# A helical minibinder against a Tannerella hydrolase

A loop phenylalanine marked the binding site on this hydrolase from Tannerella. With a leucine and a valine from a neighboring helix, it formed a hydrophobic patch bordered by polar and charged side chains. All structures and outcomes here reflect how a predictive calculation saw the interface, and none was measured at the bench.

Target sequence: MIIAVDFDGTIHDGQWPRIGEAMPGAREAINALRAEGHYIIIWTCREGRQQTEMVNWLLEKGIGFDRINDHQPDQVVAYGSDARKVYAHCYVDDKNVGGMLPWKDIAAWIRHRESAYRAAQEATDGKA

Starting binder sequence: MSIRENKERLRRAFRSGEFRSRRELLNMAEAIYRVLVSEASEEEEREWREFFRELIREWEARR

Backbone model:
């Protein structure tokens, strides 16, 4: 799945423009999801030098990603659109209505949704 | 932070990083490159381009 993840308040606990400590479980969850084939897009309001600081911090903390503030290229080709809203199957942000789950539970939710999607796909293929 | 200092930080991080495939490495490298050059001068952009080419080549030689 494509997962859009905010940076400030979501991956780390600092207040913009400062970067604080990594949120508990964030590194482990993000890296495990990438290893499982999920595509991680960092979707941030940071720009310029603040983005530069972010990428250096992410690398030094060992937190992986596939793209920053942009669509997965295959989705642009498939839809022929480059809208300002980043396309994703899931959006992780501390500002979501209802707040944000602990990273362990976010990872579990995503894995469960992926398994349910594959199970539904297999059932459809079995009926055809 | 100077370009030299930034290169040193990036080099350490990429050398210690675990990349399962060339695709994973290229995705991160390209994403970071685009950030670094977004407001860079033409000369700085050329320096970053050469730096990432060297990084990728170094990784491939070790894998």
């Amino acid at each position: 799945m494509i997962i859009a993840v905010d940076f400030d308040g979501t991956i780390h606990d600092g207040q913009w423009p400062r970067i604080g400590e990594a949120m508990p479980g964030a590194r482990e969850a993000i890296n495990a999801l990438r290893a499982e084939g999920h595509y991680i897009i960092i979707w941030t309001c940071r720009e310029g030098r603040q983005q530069t600081e972010m990428v250096n911090w992410l690398l030094e903390k060992g937190i992986g990603f596939d793209r920053i503030n942009d669509h997965q290229p295959d989705q642009v080709v498939a839809y022929g659109s480059d809208a300002r809203k980043v396309y994703a199957h899931c959006y992780v942000d501390d500002k979501n209505v209802g707040g944000m789950l602990p990273w362990k539970d976010i990872a579990a939710w995503i894995r469960h949704r992926e398994s349910a999607y594959r199970a539904a796909q297999e059932a459809t293929d079995g009926k055809a | 932070m100077s370009i030299r200092e930034n290169k040193e930080r990036l080099r350490r991080a990429f050398r210690s990083g675990e990349f399962r495939s060339r695709r994973e490495l290229l995705n991160m490298a390209e994403a970071i490159y685009r950030v670094l050059v977004s407001e860079a001068s033409e000369e700085e952009e050329r320096e970053w381009r050469e730096f990432f080419r060297e990084l990728i080549r170094e990784w491939e030689a070790r894998r």

In the starting model, the binder's first helix lay along target Asn56, Leu59 and Glu60, while its second helix set Met28, Ala31 and Ile32 around target Phe65. Each new design was built from, and compared with, the working design, meaning the best one up to that point.

## The first helix and the loop after it

Design 1 changed binder Ala13 to Val, and predicted binding stayed about the same. Both side chains rested on target Leu59 from the first helix. Around them, binder Leu10 took over from Phe14 and Met28 on that leucine, binder Val35 shifted from target Ile68 to Thr52, and binder Glu24 gained a salt bridge to target Arg34. The reshuffle brought no net benefit, and the substitution was not kept.

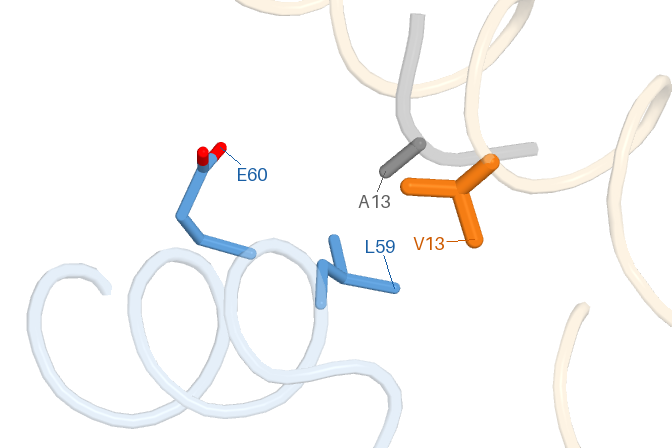
Binder Ala13 to Val beside target Leu59 and Glu60, with the old side chain in gray, the new one in orange and target residues in blue. Each close-up shows one of several predicted models, with close polar atoms joined by dashes; the text counts only contacts that most of the models share.

Design 2 changed binder Glu18 to Leu and was favored by the calculation. The glutamate, in the loop after the first helix, had no stable partner, whereas the leucine lay against target Gly62. Glycine leaves its backbone exposed, which probably gave the nonpolar side chain a surface to cover. Binder Arg9 and Leu10 also replaced Phe14 and Met28 on target Leu59, and binder Arg23 hydrogen-bonded to the backbone of target Arg34. This became the working design.

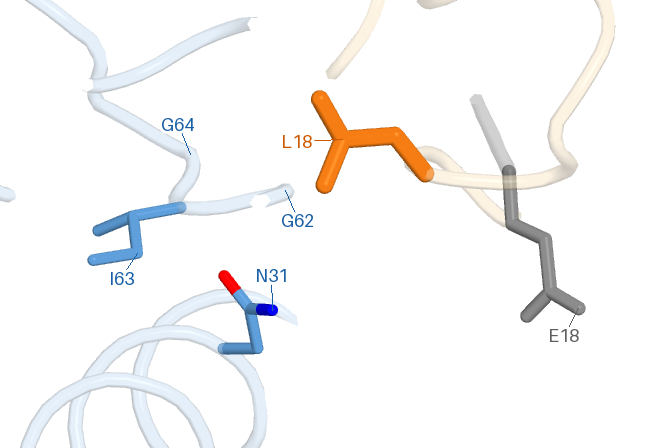
Binder Glu18 to Leu with target Asn31, Gly62, Ile63 and Gly64.

Design 3 changed binder Ala13 to Val with Leu18 now present, and predicted binding was stronger. Valine met target Leu59 as alanine had, presumably covering more of it. Binder Arg23 gained target Gly37, while binder Glu24 lost a hydrogen bond to the backbone of target Ala35 and binder Ala31 left target Arg67. The contacts did not show why valine helped only in this background. Val13 was carried forward.

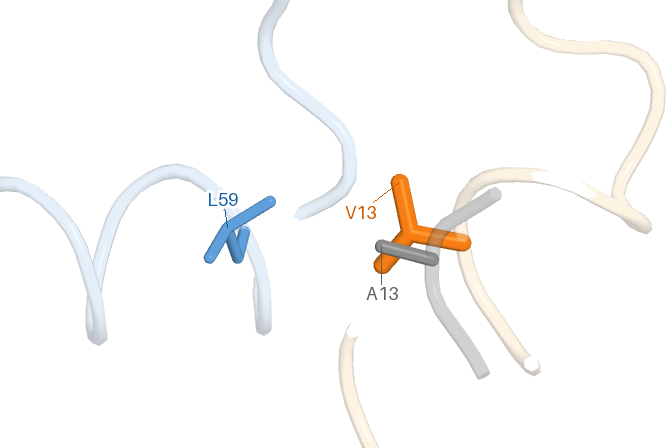
Binder Ala13 to Val next to target Leu59.

## The central patch and its edges

Design 4 combined binder Leu18 to Glu with Met28 to Phe and was predicted to be severely damaging. The binder could no longer be placed reliably on the target. Leu18 had covered target Gly62, and Met28, on the second helix, had lain across target Gly64 and Phe65. A rigid ring may fit poorly where flexible methionine sat, but the design also undid an earlier gain, so the effects could not be separated.

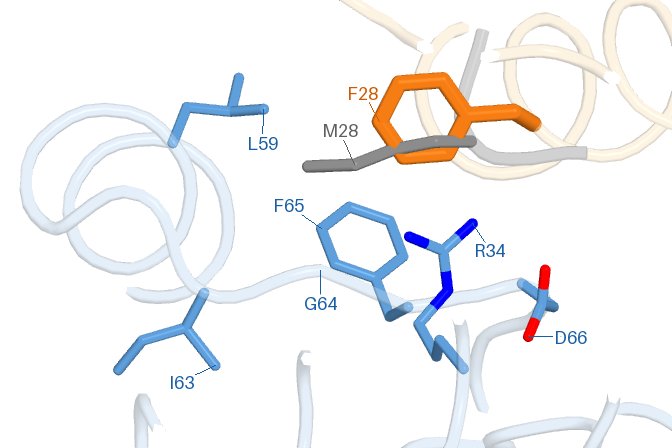
Binder Met28 to Phe among target Arg34, Leu59, Gly64 and Phe65.

In design 5, binder Arg9 to Lys and Leu18 to Asn made predicted binding much weaker. From the first helix, Arg9 had hydrogen-bonded to target Asn56, leaned on Asn56 and Leu59, and formed a salt bridge with Glu60. Lysine only grazed Asn56 and Glu60, and the polar Asn18 found no lasting partner. Binder Arg12 also lost its salt bridge to target Glu60. Either substitution could have contributed, and neither was retained.

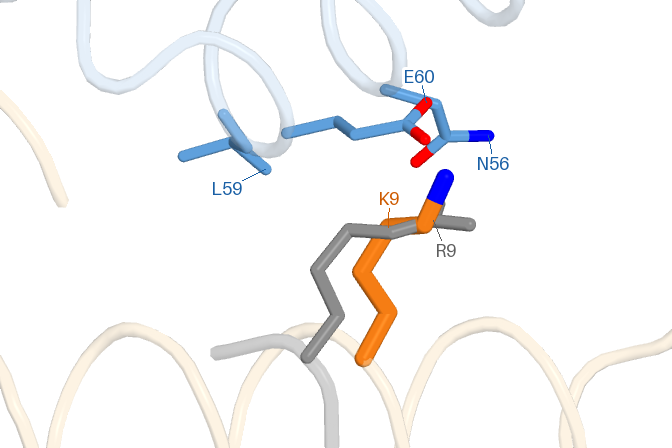
Binder Arg9 to Lys facing target Asn56, Leu59 and Glu60.

Design 6, binder Glu39 to Phe, was predicted to be tolerated, with no clear gain. Glutamate in the loop after the second helix had made no consistent contact, and the new ring reached target Gly48. Binder Ala31 regained target Arg67 while binder Val35 lost target Thr52, so the changes may have offset each other. The working design kept Glu39.

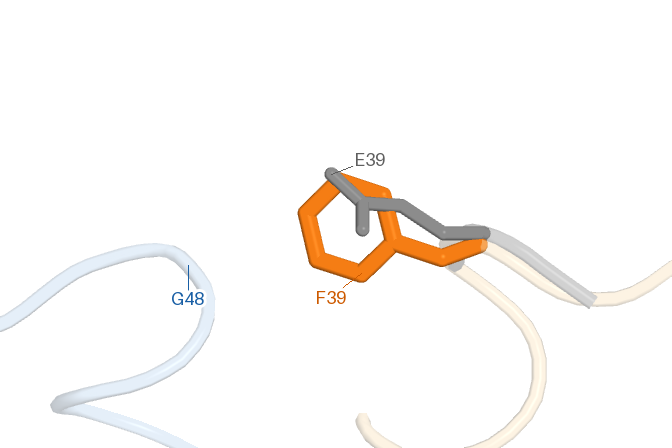
Binder Glu39 to Phe near target Gly48.

Design 7 paired binder Glu24 to Ile with Met28 to Leu, and the calculation strongly disfavored it. On the second helix, Ile24 kept the backbone hydrogen bond and packing with target Arg34 and added target Ala35, but it could not form glutamate's salt bridge. Leu28 held target Phe65 but lost Gly64, which binder Phe19 now touched. The missing charge, leucine's shorter branched shape, or both may have been responsible.

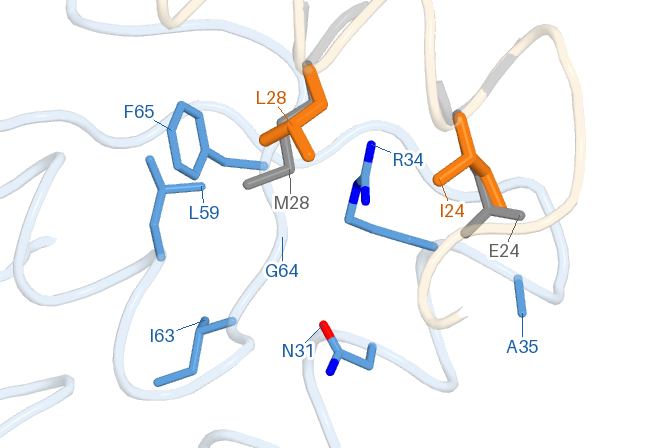
Binder Met28 to Leu and Glu24 to Ile with target Arg34, Ala35, Gly64 and Phe65.

Design 8 changed binder Leu18 to Phe, Ala31 to Gln and Arg34 to Pro, and predicted binding was far weaker. No dependable bound arrangement emerged. Previously, Leu18 had touched target Gly62, Ala31 had sat against target Phe65, and binder Arg34 had paired with target Asp70. Proline tends to break helices, and the other two replacements could have crowded the interface, but none was tested alone.

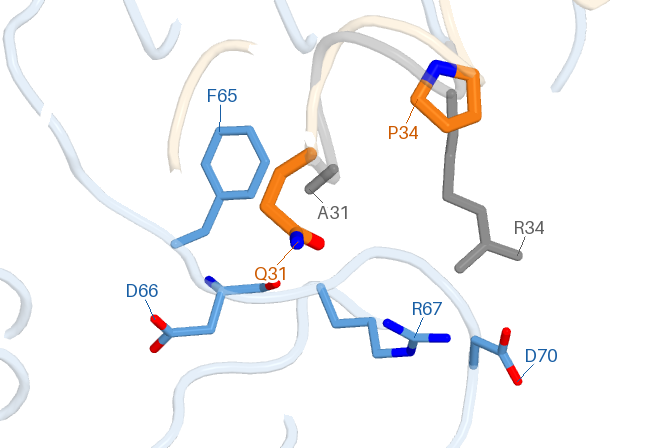
Binder Ala31 to Gln and Arg34 to Pro opposite target Phe65, Asp66, Arg67 and Asp70.

Design 9, with binder Arg9 to Lys and Val13 to Ile, was disfavored by the calculation. Isoleucine still rested on target Leu59. Lysine preserved the salt bridge to target Glu60 but gave up the hydrogen bond to Asn56 and the packing against Asn56 and Leu59. Together with design 5, this suggested that arginine's broad guanidinium group offered more than charge, although a second substitution clouded both comparisons.

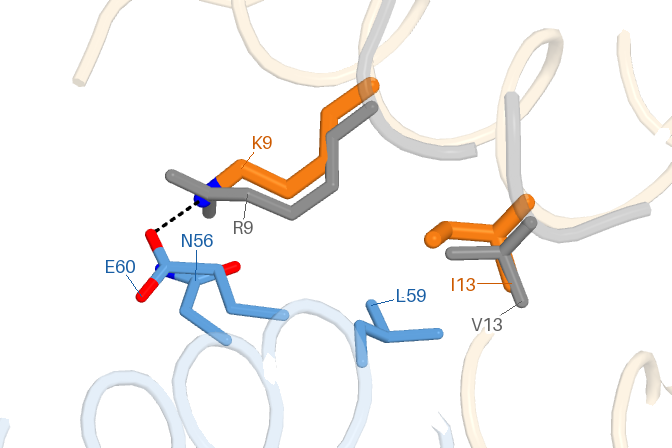
Binder Arg9 to Lys and Val13 to Ile along target Asn56, Leu59 and Glu60.

Design 10 changed only binder Ile32 to Lys and was predicted to be highly damaging. Isoleucine had reached from the second helix into the cluster of target Val55, Leu59 and Phe65. With lysine, the binder's position became uncertain. The likely cause was the cost of stripping water from a charged group and burying it among nonpolar side chains.

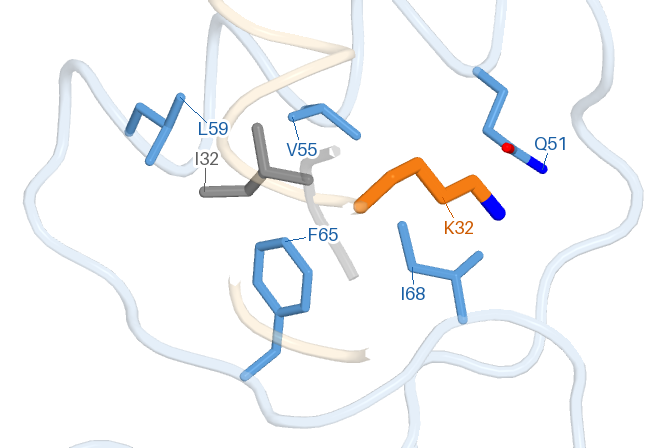
Binder Ile32 to Lys amid target Val55, Leu59, Phe65 and Ile68.

## The binder's loops and second helix

With binder Leu18 to Thr, design 11 had weaker predicted binding. The shorter, more polar threonine did not maintain leucine's contact with target Gly62. Binder Arg23 also slipped off target Gly37, although binder Ala31 regained target Arg67. As in design 2, the result pointed to the value of nonpolar reach from this loop, and Leu18 stayed.

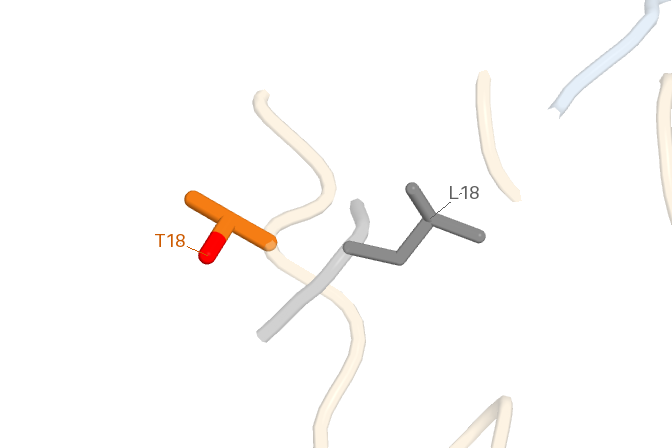
Binder Leu18 to Thr, with the old binder laid onto the new pose and no target residue near enough to draw.

Design 12 brought together binder Glu24 to Gln, Arg34 to Lys and Glu39 to Phe, a set predicted to be advantageous. Gln24 traded the salt bridge with target Arg34 for a hydrogen bond to that residue's backbone, keeping its other contacts there. Binder Lys34 lacked arginine's salt bridge to target Asp70 and remained near the like charge of target Arg67. Phe39 lay against target Gly48 and Arg49. Elsewhere, binder Ala31 gained target Ile68, and binder Arg23 let go of target Arg34 and Gly37.

Phe39 alone had been neutral, so the gain apparently needed at least one of the other substitutions. Their shares were unresolved, but the two lost salt bridges seemed dispensable in this combination. All three substitutions entered the working design.

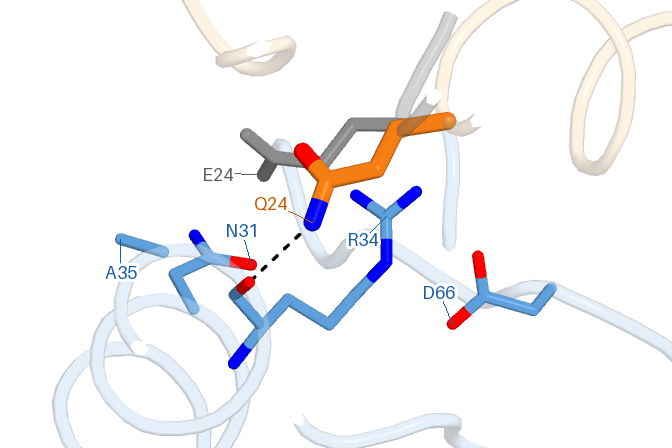
Binder Glu24 to Gln with target Asn31, Arg34, Ala35 and Asp66.

Design 13 changed binder Arg20 to Leu, which weakened predicted binding. Both residues touched target Ala35 from the loop between the first two helices, so the contacts did not explain the loss. Arg20 was retained.

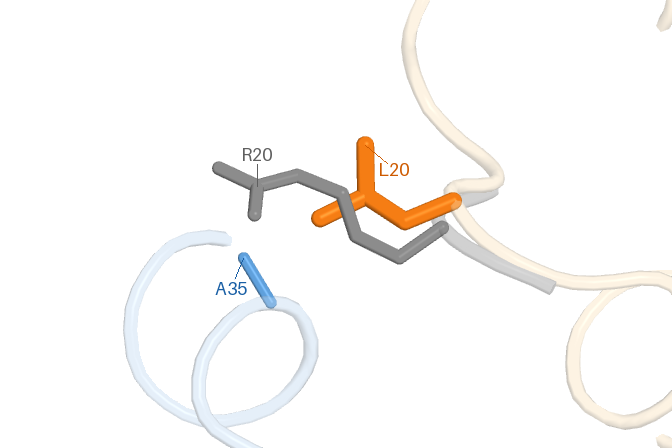
Binder Arg20 to Leu beside target Ala35.

Design 14 coupled binder Arg20 to Leu with Met28 to Arg and was heavily disfavored by the calculation. Arg20 had touched target Ala35 and Met28 had covered target Gly64 and Phe65, but now no trustworthy complex was found. Since Leu20 alone had done less harm, Arg28 probably added to the damage by bringing a bulky charged group onto the hydrophobic patch.

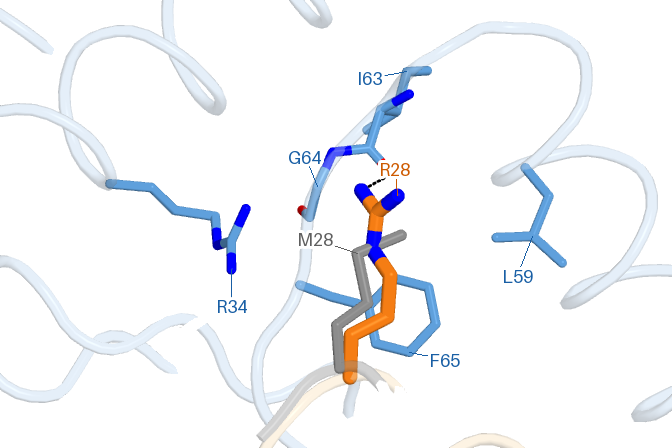
Binder Met28 to Arg among target Arg34, Leu59, Gly64 and Phe65.

In design 15, binder Gln24 to Glu, Met28 to Phe and Ala31 to Val left predicted binding much weaker. The original residues had engaged target Arg34 and the loop bearing Gly64, Phe65, Arg67 and Ile68, and their replacements gave no well-defined binding mode. Glu24 had been compatible with binding in earlier models, so extra bulk at binder positions 28 and 31 was the likelier cause.

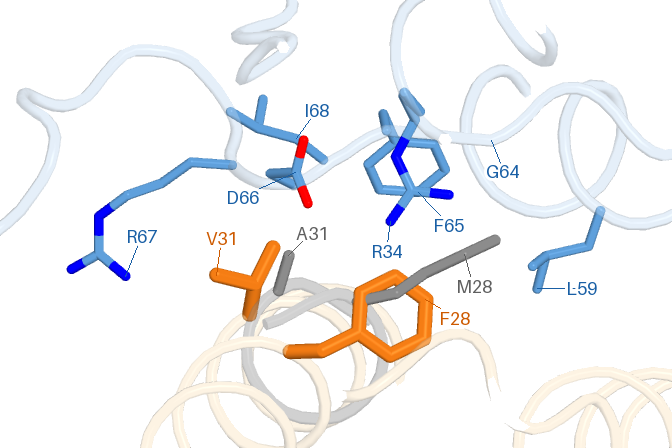
Binder Ala31 to Val and Met28 to Phe with target Gly64, Phe65, Arg67 and Ile68.

## The first and third helices

Design 16 changed binder Leu10 to Arg, and the predicted damage was large. Leucine had pressed against target Leu59 from the first helix, while arginine made no sustained contact. New contacts from binder Trp48 to target Leu59 and from binder Leu18 to target Ile63 did not compensate. As at binder position 32, a charge appeared to be a poor replacement for hydrophobic cover.

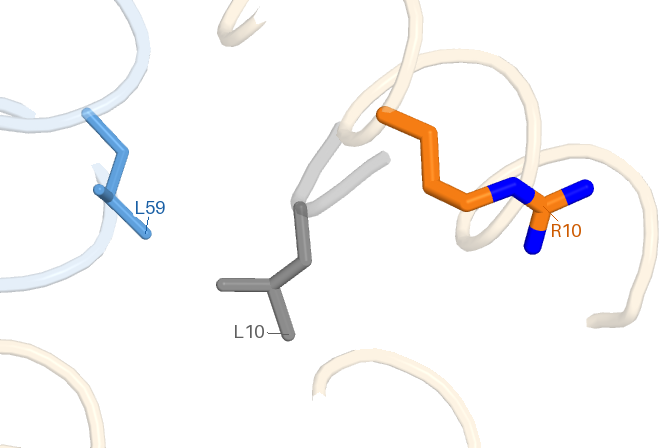
Binder Leu10 to Arg next to target Leu59.

Design 17 changed binder Glu5 to Ile and Asn6 to Ile, and the calculation favored the pair. Near the start of the first helix, Glu5 had lacked a regular partner and Asn6 had only brushed target Asn56. The isoleucines also made light contact, Ile5 with target Asn56 and Ile6 with target Thr52, Asn56 and Leu59. Binder Met1 settled on target Asn56 and binder Leu18 reached target Asn31, while binder Arg9 and Ile32 left target Leu59 and binder Arg12 lost its salt bridge to target Glu60. The benefit may have come from a reseating of the helix. Both substitutions were carried forward.

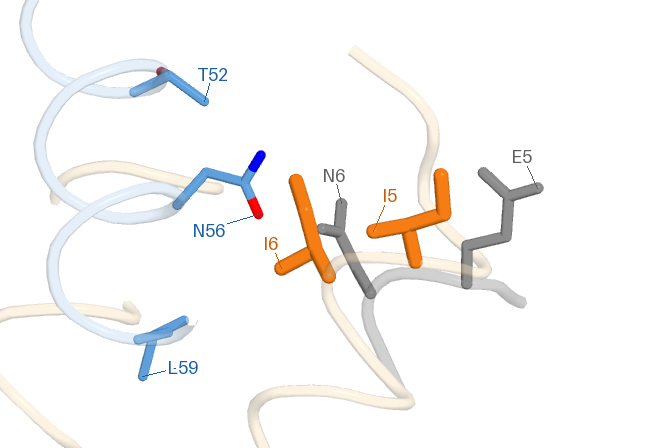
Binder Asn6 to Ile and Glu5 to Ile near target Thr52, Asn56 and Leu59.

Design 18, binder Glu50 to Arg, left predicted binding essentially unchanged. Neither residue engaged the target from the third helix, which probably explained why reversing the charge mattered so little. It was not adopted.

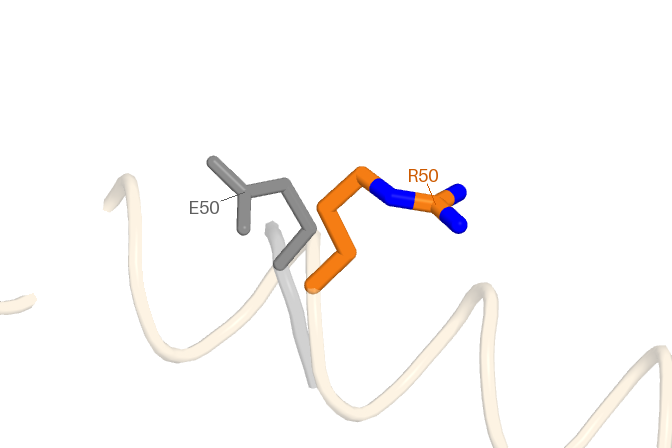
Binder Glu50 to Arg, with no target residue close enough to show.

## The whole interface

Design 17 was the best overall, with a confidently modelled interface and far stronger predicted binding than the starting binder. It carried Glu5 to Ile, Asn6 to Ile, Ala13 to Val, Glu18 to Leu, Glu24 to Gln, Arg34 to Lys and Glu39 to Phe.

Final binder sequence: MSIRIIKERLRRVFRSGLFRSRRQLLNMAEAIYKVLVSFASEEEEREWREFFRELIREWEARR

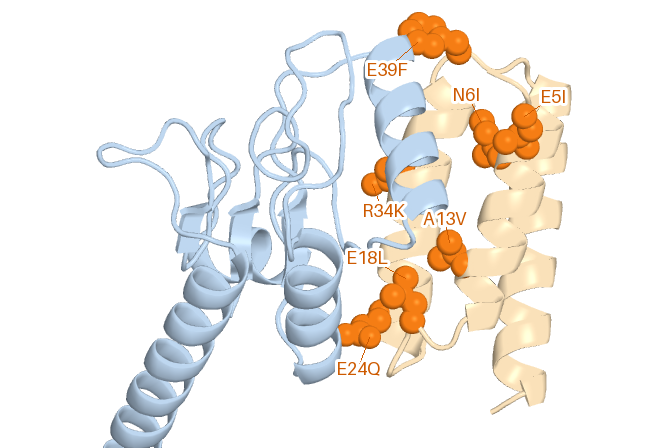
The whole final complex, with the target in pale blue, the binder in pale orange and side chains that differ from the start as orange spheres.

The predictions favored a binder that covered target Val55, Leu59 and Phe65 with well-fitted nonpolar side chains: Leu10 and Val13 on the first helix, and Met28, Ala31 and Ile32 on the second. Flexible methionine at 28 and small alanine at 31 looked safest, although their replacements were only tried in combinations. Leucine at binder position 18, beside the target's Gly62 to Gly64 stretch, was preferred to glutamate or threonine.

Around that core, the calculation favored keeping binder Arg9 against target Asn56 and Glu60, and binder Arg20 beside target Ala35. It also favored a hydrogen-bonding Gln24 at target Arg34, as part of a set with binder Lys34 and Phe39, and the paired isoleucines at binder positions 5 and 6. The changes it marked as ones to avoid were positive charge at binder positions 10 and 32 and probably 28, polar residues at 18 and, less certainly, added bulk against target Phe65 or a proline within the second helix.